Nanobody against the epsilon antidote protein of Gardnerella vaginalis

The most distinctive residue of this site is an aspartate on a target helix. In the starting model it forms a salt bridge with an arginine in the nanobody's second binding loop, CDR2. The target is the antidote epsilon protein from Gardnerella vaginalis, possibly one domain of it. Every structure and every ranking below is computed; no experiment stands behind any of them.

Target sequence: MFGLFNSFRKSSSGNTLSSLDNYRLTLGIELFKERGAAVLGRLHRYQKKRNISIDDDSNPSIQASNKLSDLVNTKVYCISSFDELKKFNQQLDNVEKSFLKS

Starting nanobody: QVKLEESGGGSVQTGGSLRLTCAASGRTSDLLVMGWFRQAPGKEREFVSGIRRNGVVSGYADSVKGRFTISRDNAKNTVDLQMNSLKPEDTAIYYCAAESWDGSSSYGYPYQYWGQGTQVTVSS

Co-folded model of the target and the binder:
Amino acid sequence: MFGLFNSFRKSSSGNTLSSLDNYRLTLGIELFKERGAAVLGRLHRYQKKRNISIDDDSNPSIQASNKLSDLVNTKVYCISSFDELKKFNQQLDNVEKSFLKS
Amino acid sequence: QVKLEESGGGSVQTGGSLRLTCAASGRTSDLLVMGWFRQAPGKEREFVSGIRRNGVVSGYADSVKGRFTISRDNAKNTVDLQMNSLKPEDTAIYYCAAESWDGSSSYGYPYQYWGQGTQVTVSS
Repeated sequence: MFGLFNSFRKSSSGNTLSSLDNYRLTLGIELFKERGAAVLGRLHRYQKKRNISIDDDSNPSIQASNKLSDLVNTKVYCISSFDELKKFNQQLDNVEKSFLKS
Repeated sequence: QVKLEESGGGSVQTGGSLRLTCAASGRTSDLLVMGWFRQAPGKEREFVSGIRRNGVVSGYADSVKGRFTISRDNAKNTVDLQMNSLKPEDTAIYYCAAESWDGSSSYGYPYQYWGQGTQVTVSS
């Protein structure tokens, strides 16, 4: 029922972004959420395939999925700059390199 | 596969408190992050709080920090939101949401399961 439409996010940086830049940031955040969910799903499948326990908090892949889940489920709502969005996307890249080499 | 049901909503005066409960049923052993969202009439849905499977709070919206507390009981499969010092702007439908460790993605949303919502009304 829910989840078909997300609200625009406004920059909180104190520098006024142009209307176009605010729109681009909002789109970038939505793309990050979509990619982040896909990467998280792939990481969960990686863990299941290797019989890694969901509760093994010392396992590097579980630590990575916990951090990624925080980014995608929580910290994404606080992004206010392209620099922050870039850093979040870099963390997705690092997870893919470390665990999900295609 | 997973059903989420909210309870504990109602009407209170400004400064009052309410405790919301989200009960999960079905295949609950794979639930990871659970959280609360809210939607006021004519406004967009907003994040309120989230909590990991291991009990670590993943965050609070700035508008509720210091007033709301999220907690989780995996034995009961519940997540609670204690809401103190309520204000009229907290008036909304509150929705429970959950991320599952089943490897699926849902159209750009990491929360795959949602409840039907419970109304909270704060009068001045």

Numbering simply counts along each chain, so it does not follow an antibody scheme. The aspartate is target D70, and its partner is binder R52, which also packs against target N66. Next to it, binder R53 forms a salt bridge with target D55 and packs on I54. From CDR1, binder L32 rests on target H44 and I54, while D30 pairs with K48. From CDR3, binder W101 covers target H44, Q47, K48 and I54, and E99 hydrogen-bonds to S69 and N73. Framework residues F37 and F47 sit against target Y77, with F47 also on T74. Each variant below is compared with the baseline, meaning the best design so far.

The first replacement is N54→F in CDR2. The asparagine makes only slight contact with target D57. Toward the target, the variant is predicted to be much the weaker binder, so the baseline stays as it is. The model gives no trustworthy placement for F54. A likely reason is that a large, nonpolar ring suits a spot beside an acid less well than a small polar side chain.

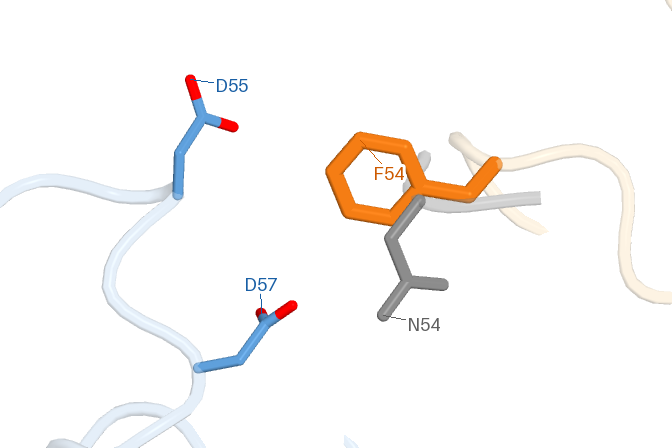
Close-up of N54→F with target residues D55 and D57; the old side chain is gray, the new one orange and the target's residues blue. Dashes in these pictures mark polar contacts in a single prediction; the text follows the consensus of the predictions, so the two can differ.

The next variant carries E99→L in CDR3, where the glutamate hydrogen-bonds to target S69 and N73. The predicted interaction with the target is strengthened, and L99 is carried forward. The leucine only brushes N73, and W101 loses its packing on Q47, so the contacts do not explain the gain. One inference is that an uncharged side chain is easier to bury here than a glutamate.

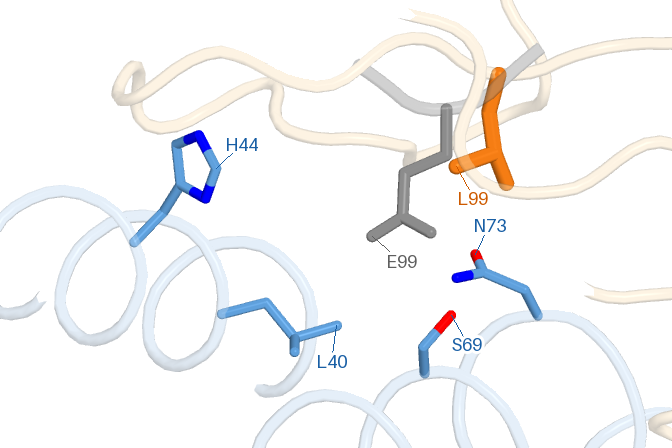
Close-up of E99→L with target residues L40, H44, S69 and N73.

Three replacements now come together: G50→T in CDR2, and G103→L and G108→R in CDR3. G50 barely meets target T74, the backbone of G103 hydrogen-bonds to target R45, and G108 touches nothing steadily. Predicted binding improves, and all three join the baseline. T50 hydrogen-bonds to T74, whereas L103 and R108 have no steady target contact. The pose also shifts, bringing F47 onto C78, N54 onto D57 and Y107 onto K33. The new polar contact at T50 may help, but the three replacements cannot be separated.

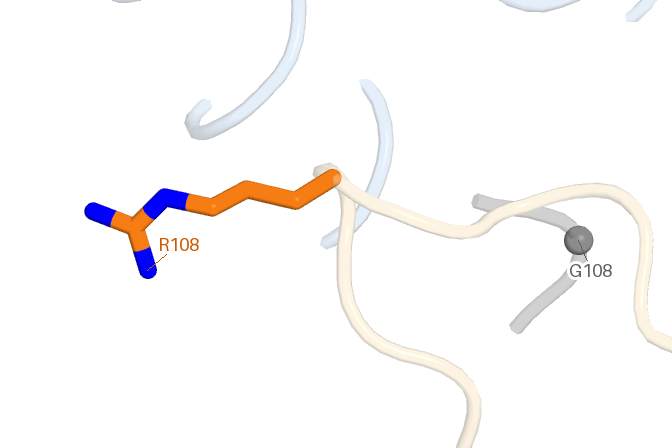
Close-up of G108→R, with the old binder laid onto the new pose; no target residue is close enough to be drawn.

The next variant combines T50→M and G59→N in CDR2 with W101→N in CDR3. In the baseline T50 hydrogen-bonds to target T74, G59 grazes the same residue, and W101 packs on H44, Q47 and I54. The predicted effect on the binder's hold is a much looser one, and the baseline is kept. No reliable new contacts can be read. Losing the broad aromatic surface of W101 is a plausible contributor, though the other two changes may matter as much.

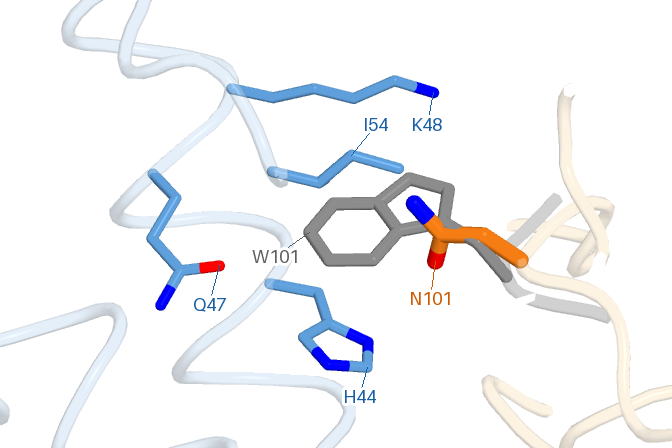
Close-up of W101→N, with the variant laid onto the earlier design's pose, and target residues H44, Q47, K48 and I54.

S29→N and L32→V in CDR1 are joined by G59→W in CDR2. S29 lightly touches target I54, L32 packs on it, and G59 grazes T74. The variant is predicted to associate far less readily than the baseline, which is retained. W59 does pack on T74 and K75, but V32 keeps only a light touch on I54, N29 has no steady contact, and F47 and Y107 lose C78 and K33. The bulky ring may disturb its surroundings, though the CDR1 changes could share the blame.

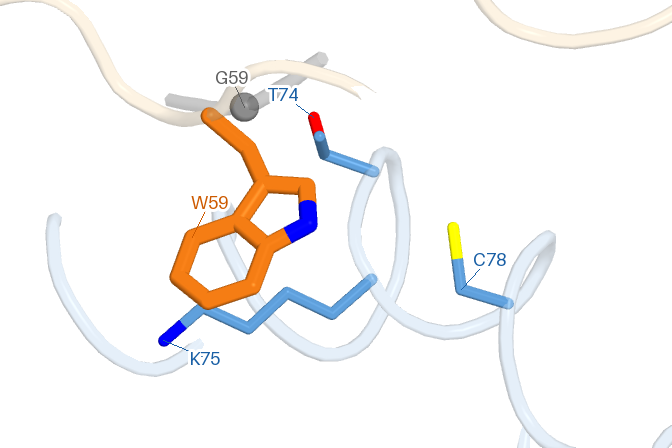
Close-up of G59→W with target residues T74, K75 and C78.

G59→T tests the same CDR2 position alone, where the glycine grazes target T74. Swapped into the baseline, it is predicted to impair binding severely, and G59 remains. T59 packs on K75 and W101 gains a hydrogen bond to H44, yet N54 loses both its packing on D57 and its hydrogen bond to it. Even a modest side chain at 59 seems to cost more nearby than it earns.

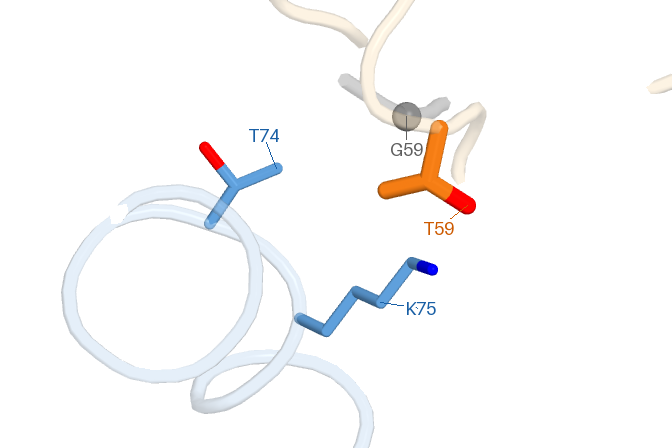
Close-up of G59→T with target residues T74 and K75.

T50→G and S58→T in CDR2 are combined with Y111→F in CDR3. T50 hydrogen-bonds to target T74; S58 hydrogen-bonds to D70 and packs on T74; the side chain of Y111 hydrogen-bonds to the backbone of N73 and packs on that residue. Toward the target, this variant is predicted to be far weaker, and the baseline is unchanged. Its contacts are not dependably modelled. Both T50→G and Y111→F remove a hydroxyl that takes part in a polar contact, which may contribute.

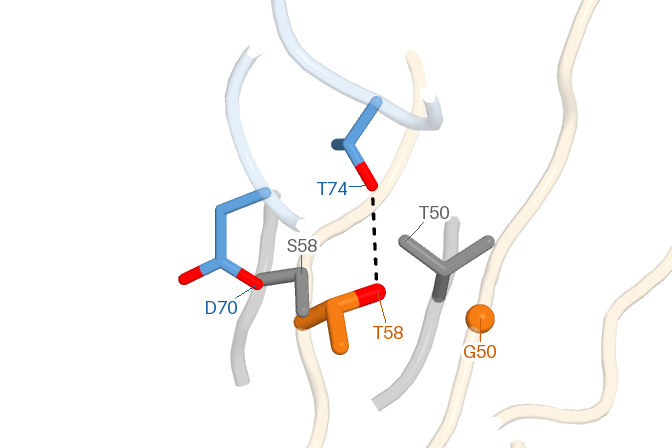
Close-up of S58→T and T50→G with target residues D70 and T74.

Another CDR2 trio is T50→V, R53→H and G59→R. T50 hydrogen-bonds to target T74, R53 packs on I54 and pairs with D55, and G59 grazes T74. In the prediction the interaction is greatly weakened, and the baseline carries on. The new side chains have no dependable placement. Histidine is a less certain positive partner for D55 than arginine, but the variant cannot isolate that effect.

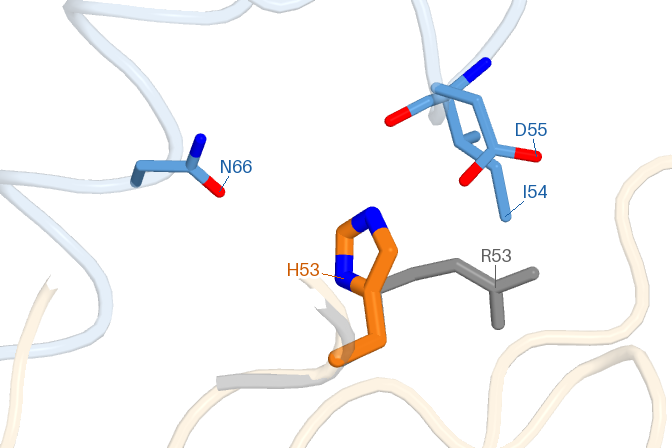
Close-up of R53→H, with the variant laid onto the earlier design's pose, and target residues I54, D55 and N66.

L32→I is a single replacement in CDR1, at the leucine that packs on target I54. Predicted binding holds at about the same level, so L32 stays in the baseline. I32 lightly meets H44 and I54. The two side chains are similar in size and both nonpolar, which fits the small effect.

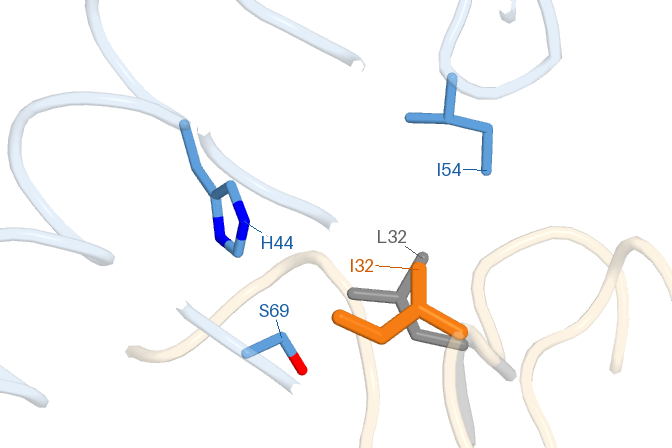
Close-up of L32→I with target residues H44, I54 and S69.

In CDR3, Y107→D replaces a tyrosine that packs on target K33 and E34. The predicted hold on the target is looser, plainly though not drastically, and Y107 is kept. D107 has no steady target contact, and the pose shifts. A short acid cannot replace the tyrosine's aromatic surface, and it may also be unwelcome near E34.

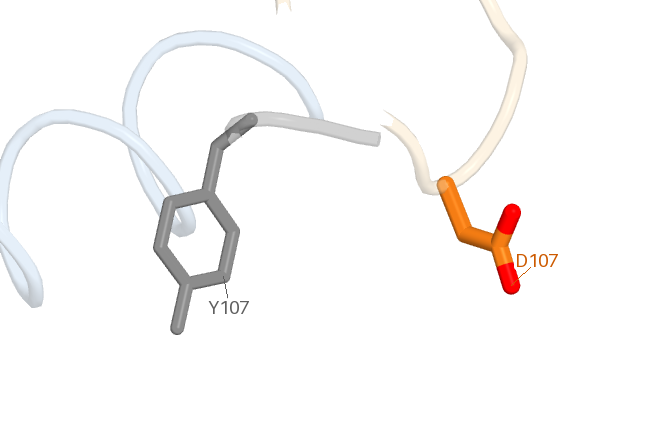
Close-up of Y107→D, with the old binder laid onto the new pose; no target residue is close enough to be drawn.

R52→K in CDR2 comes with W101→L and Y107→R in CDR3. R52 packs on target N66 and pairs with D70, W101 packs on H44, Q47 and I54, and Y107 covers K33 and E34. The variant is predicted to associate far less readily than the baseline, which stands. No contact in its model can be trusted. Two aromatic surfaces disappear at once, a likely cost that cannot be divided among the three changes.

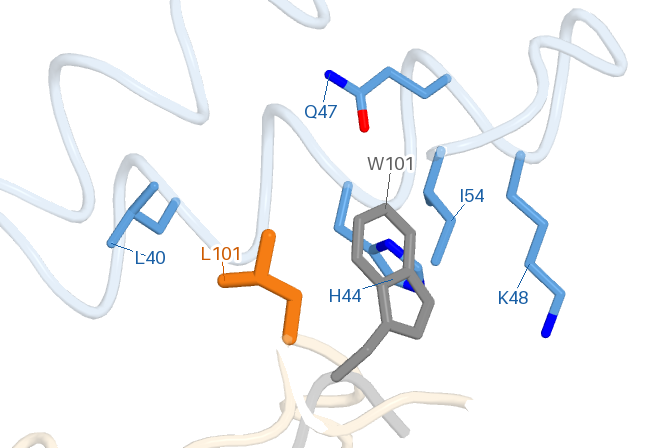
Close-up of W101→L with target residues L40, H44, Q47, K48 and I54.

R52→K is also made alone, changing the arginine that packs on target N66 and pairs with D70. Swapped into the baseline, it is predicted to impair binding strongly, and R52 stays. The lysine's contacts are not confidently modelled. Because lysine keeps the positive charge, charge alone seems insufficient; arginine's larger, flatter charged group may be what suits N66 and D70 together.

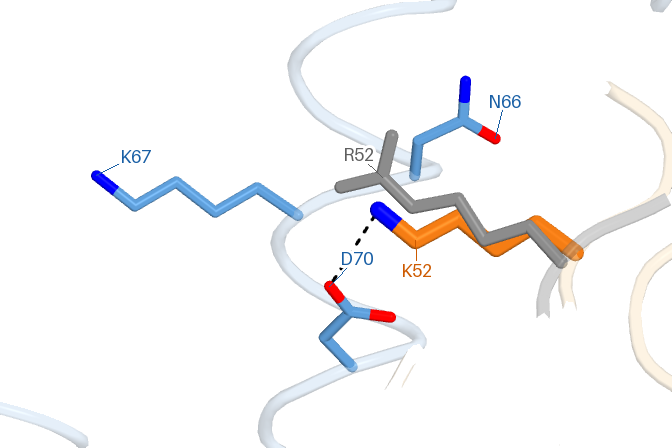
Close-up of R52→K with target residues N66, K67 and D70.

R53→W changes the neighboring CDR2 arginine, which packs on target I54 and forms a salt bridge with D55. Toward the target, the variant is predicted to be much weaker, and R53 is retained. The model does not place W53 reliably. Tryptophan could offer surface to I54, but it has no charge to pair with D55.

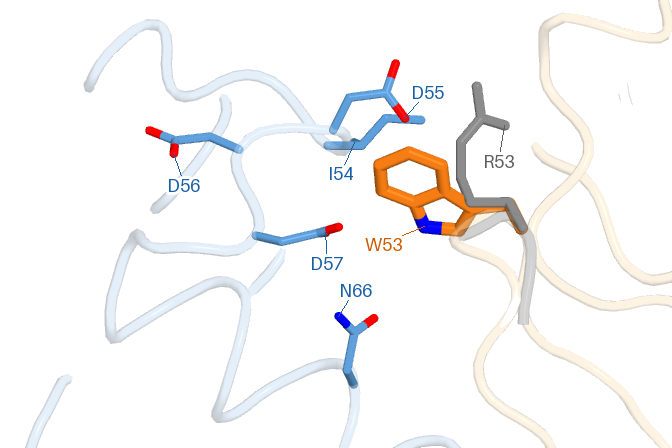
Close-up of R53→W, with the variant laid onto the earlier design's pose, and target residues I54, D55, D56, D57 and N66.

T50→G, R52→N and S58→T all fall in CDR2. T50 hydrogen-bonds to target T74, R52 packs on N66 and pairs with D70, and S58 hydrogen-bonds to D70 and packs on T74. The predicted interaction is weakened by a wide margin, leaving the baseline in place. The new contacts are unresolved. Asparagine has no charge to offer D70, a probable but not isolated part of the loss.

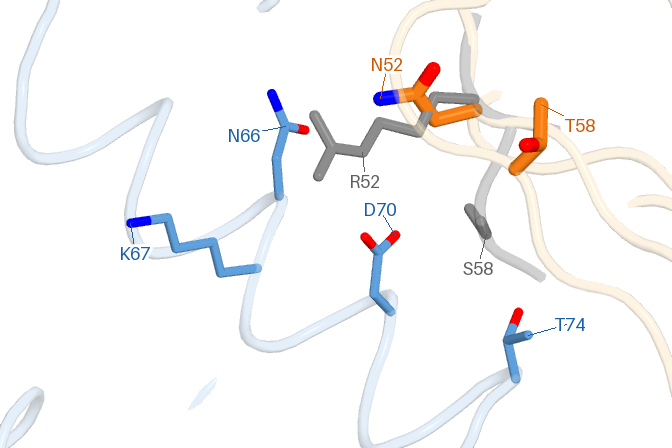
Close-up of S58→T and R52→N, with the variant laid onto the earlier design's pose, and target residues N66, K67, D70 and T74.

N54→Y in CDR2 is joined by P110→S and Y111→Q in CDR3. N54 packs on and hydrogen-bonds to target D57, P110 lightly meets N73 and Y77, and Y111 packs on N73 while its side chain hydrogen-bonds to that residue's backbone. Predicted binding worsens sharply, and the baseline is not replaced. The variant's interface cannot be read with confidence. Glutamine lacks the aromatic ring of Y111, one possible cause among three changes.

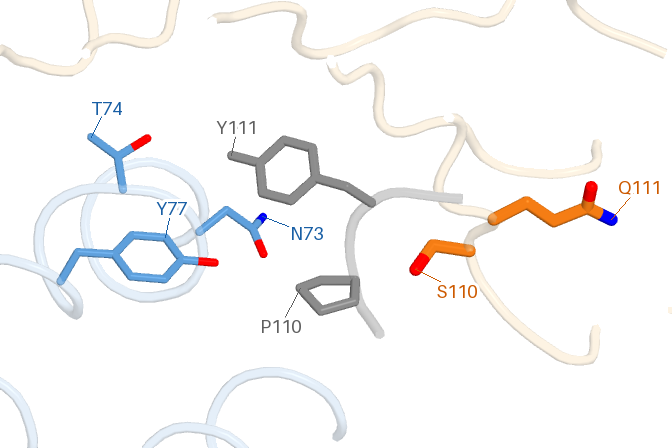
Close-up of P110→S and Y111→Q, with the variant laid onto the earlier design's pose, and target residues N73, T74 and Y77.

L32→T in CDR1 is paired with R52→N and G59→E in CDR2. L32 packs on target I54, R52 packs on N66 and pairs with D70, and G59 grazes T74. The predicted hold is very much looser, and the baseline persists. No new contact is secure. The missing positive charge opposite D70 is a reasonable suspect, but the other changes remain in play.

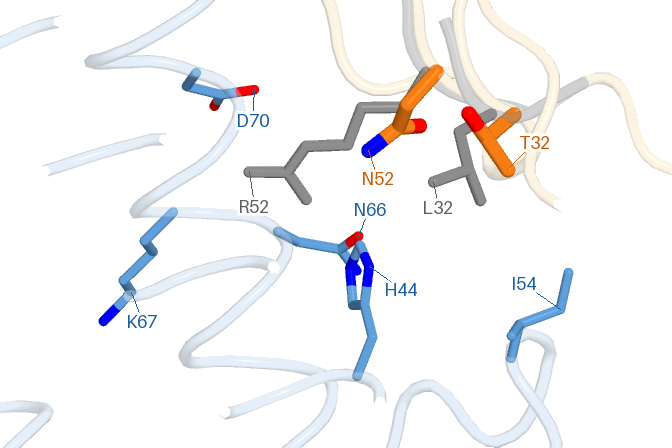
Close-up of R52→N and L32→T, with the variant laid onto the earlier design's pose, and target residues H44, I54, N66, K67 and D70.

L32→H places a polar ring where the CDR1 leucine packs on target I54. The variant is predicted to associate about as readily as the baseline, so L32 is kept. H32 lightly touches N66 and S69 instead. Those polar neighbors may partly make up for the lost nonpolar packing.

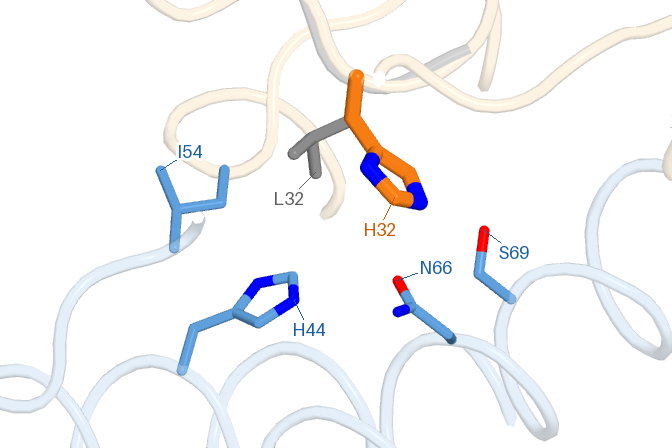
Close-up of L32→H with target residues H44, I54, N66 and S69.

R53→V replaces the CDR2 arginine that packs on target I54 and pairs with D55. Swapped into the baseline, it is predicted to impair binding heavily, and R53 stays. V53 has no confident placement. Valine is nonpolar like I54, but it is short and cannot form the salt bridge with D55.

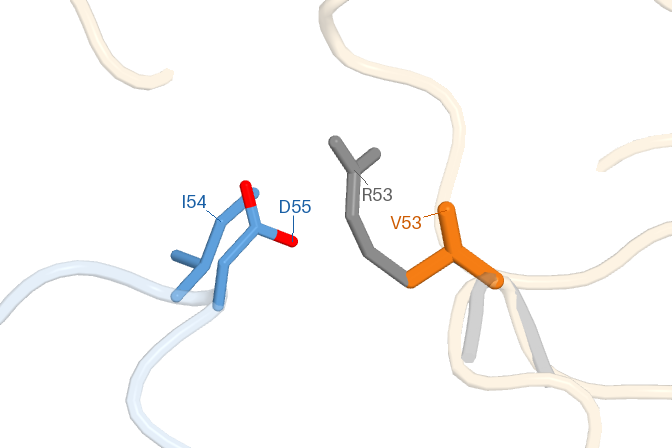
Close-up of R53→V, with the variant laid onto the earlier design's pose, and target residues I54 and D55.

L32→I in CDR1, R52→E in CDR2 and Y107→H in CDR3 are made together. L32 packs on target I54, R52 packs on N66 and pairs with D70, and Y107 covers K33 and E34. Toward the target, the variant is predicted to be far weaker, and it does not displace the baseline. Its contacts are not settled in the model. Glutamate would set a negative charge against D70, a likely source of repulsion, though Y107→H may add to the loss.

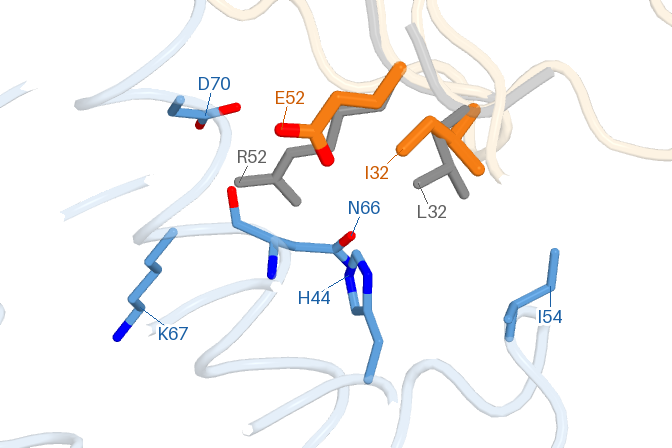
Close-up of R52→E and L32→I, with the variant laid onto the earlier design's pose, and target residues H44, I54, N66, K67 and D70.

The overall best is therefore the starting nanobody with E99→L, G50→T, G103→L and G108→R. It is predicted to be far better than the start, with a confidently modelled interface.

Final nanobody: QVKLEESGGGSVQTGGSLRLTCAASGRTSDLLVMGWFRQAPGKEREFVSTIRRNGVVSGYADSVKGRFTISRDNAKNTVDLQMNSLKPEDTAIYYCAALSWDLSSSYRYPYQYWGQGTQVTVSS

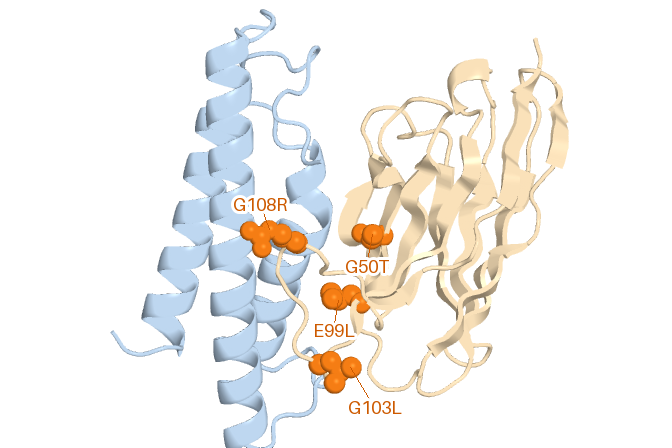
The whole final complex, with the target pale blue, the binder pale orange, and the side chains that differ from the start shown as orange spheres.

What this target wants, as far as the predictions go, is a CDR2 that answers its acids. They favor arginine at binder 52, facing target D70 and N66: lysine alone is heavily penalized, and the variants with asparagine or glutamate there also fall far behind, though in company. They favor arginine at 53, facing D55 and I54, over tryptophan or valine; histidine is tried only in a combination. At 54, a small polar residue beside D57 looks preferable to phenylalanine, while tyrosine is untested alone. Glycine at 59 is best left bare, since threonine alone is costly and every larger side chain tried there belongs to a much weaker variant.

Threonine at 50 fits target T74 and arrives with a gain, but its own share is unknown, as is the cost of replacing it or S58. In CDR3, leucine at 99 is favored over glutamate. Tyrosine at 107 is favored over aspartate beside K33 and E34. Keeping the aromatics W101, over H44, Q47 and I54, and Y111, at N73, is prudent, though neither is tested alone. Position 32 is more forgiving: leucine, isoleucine and histidine rank about equally. The main things to avoid are giving up either CDR2 arginine and adding bulk at G59.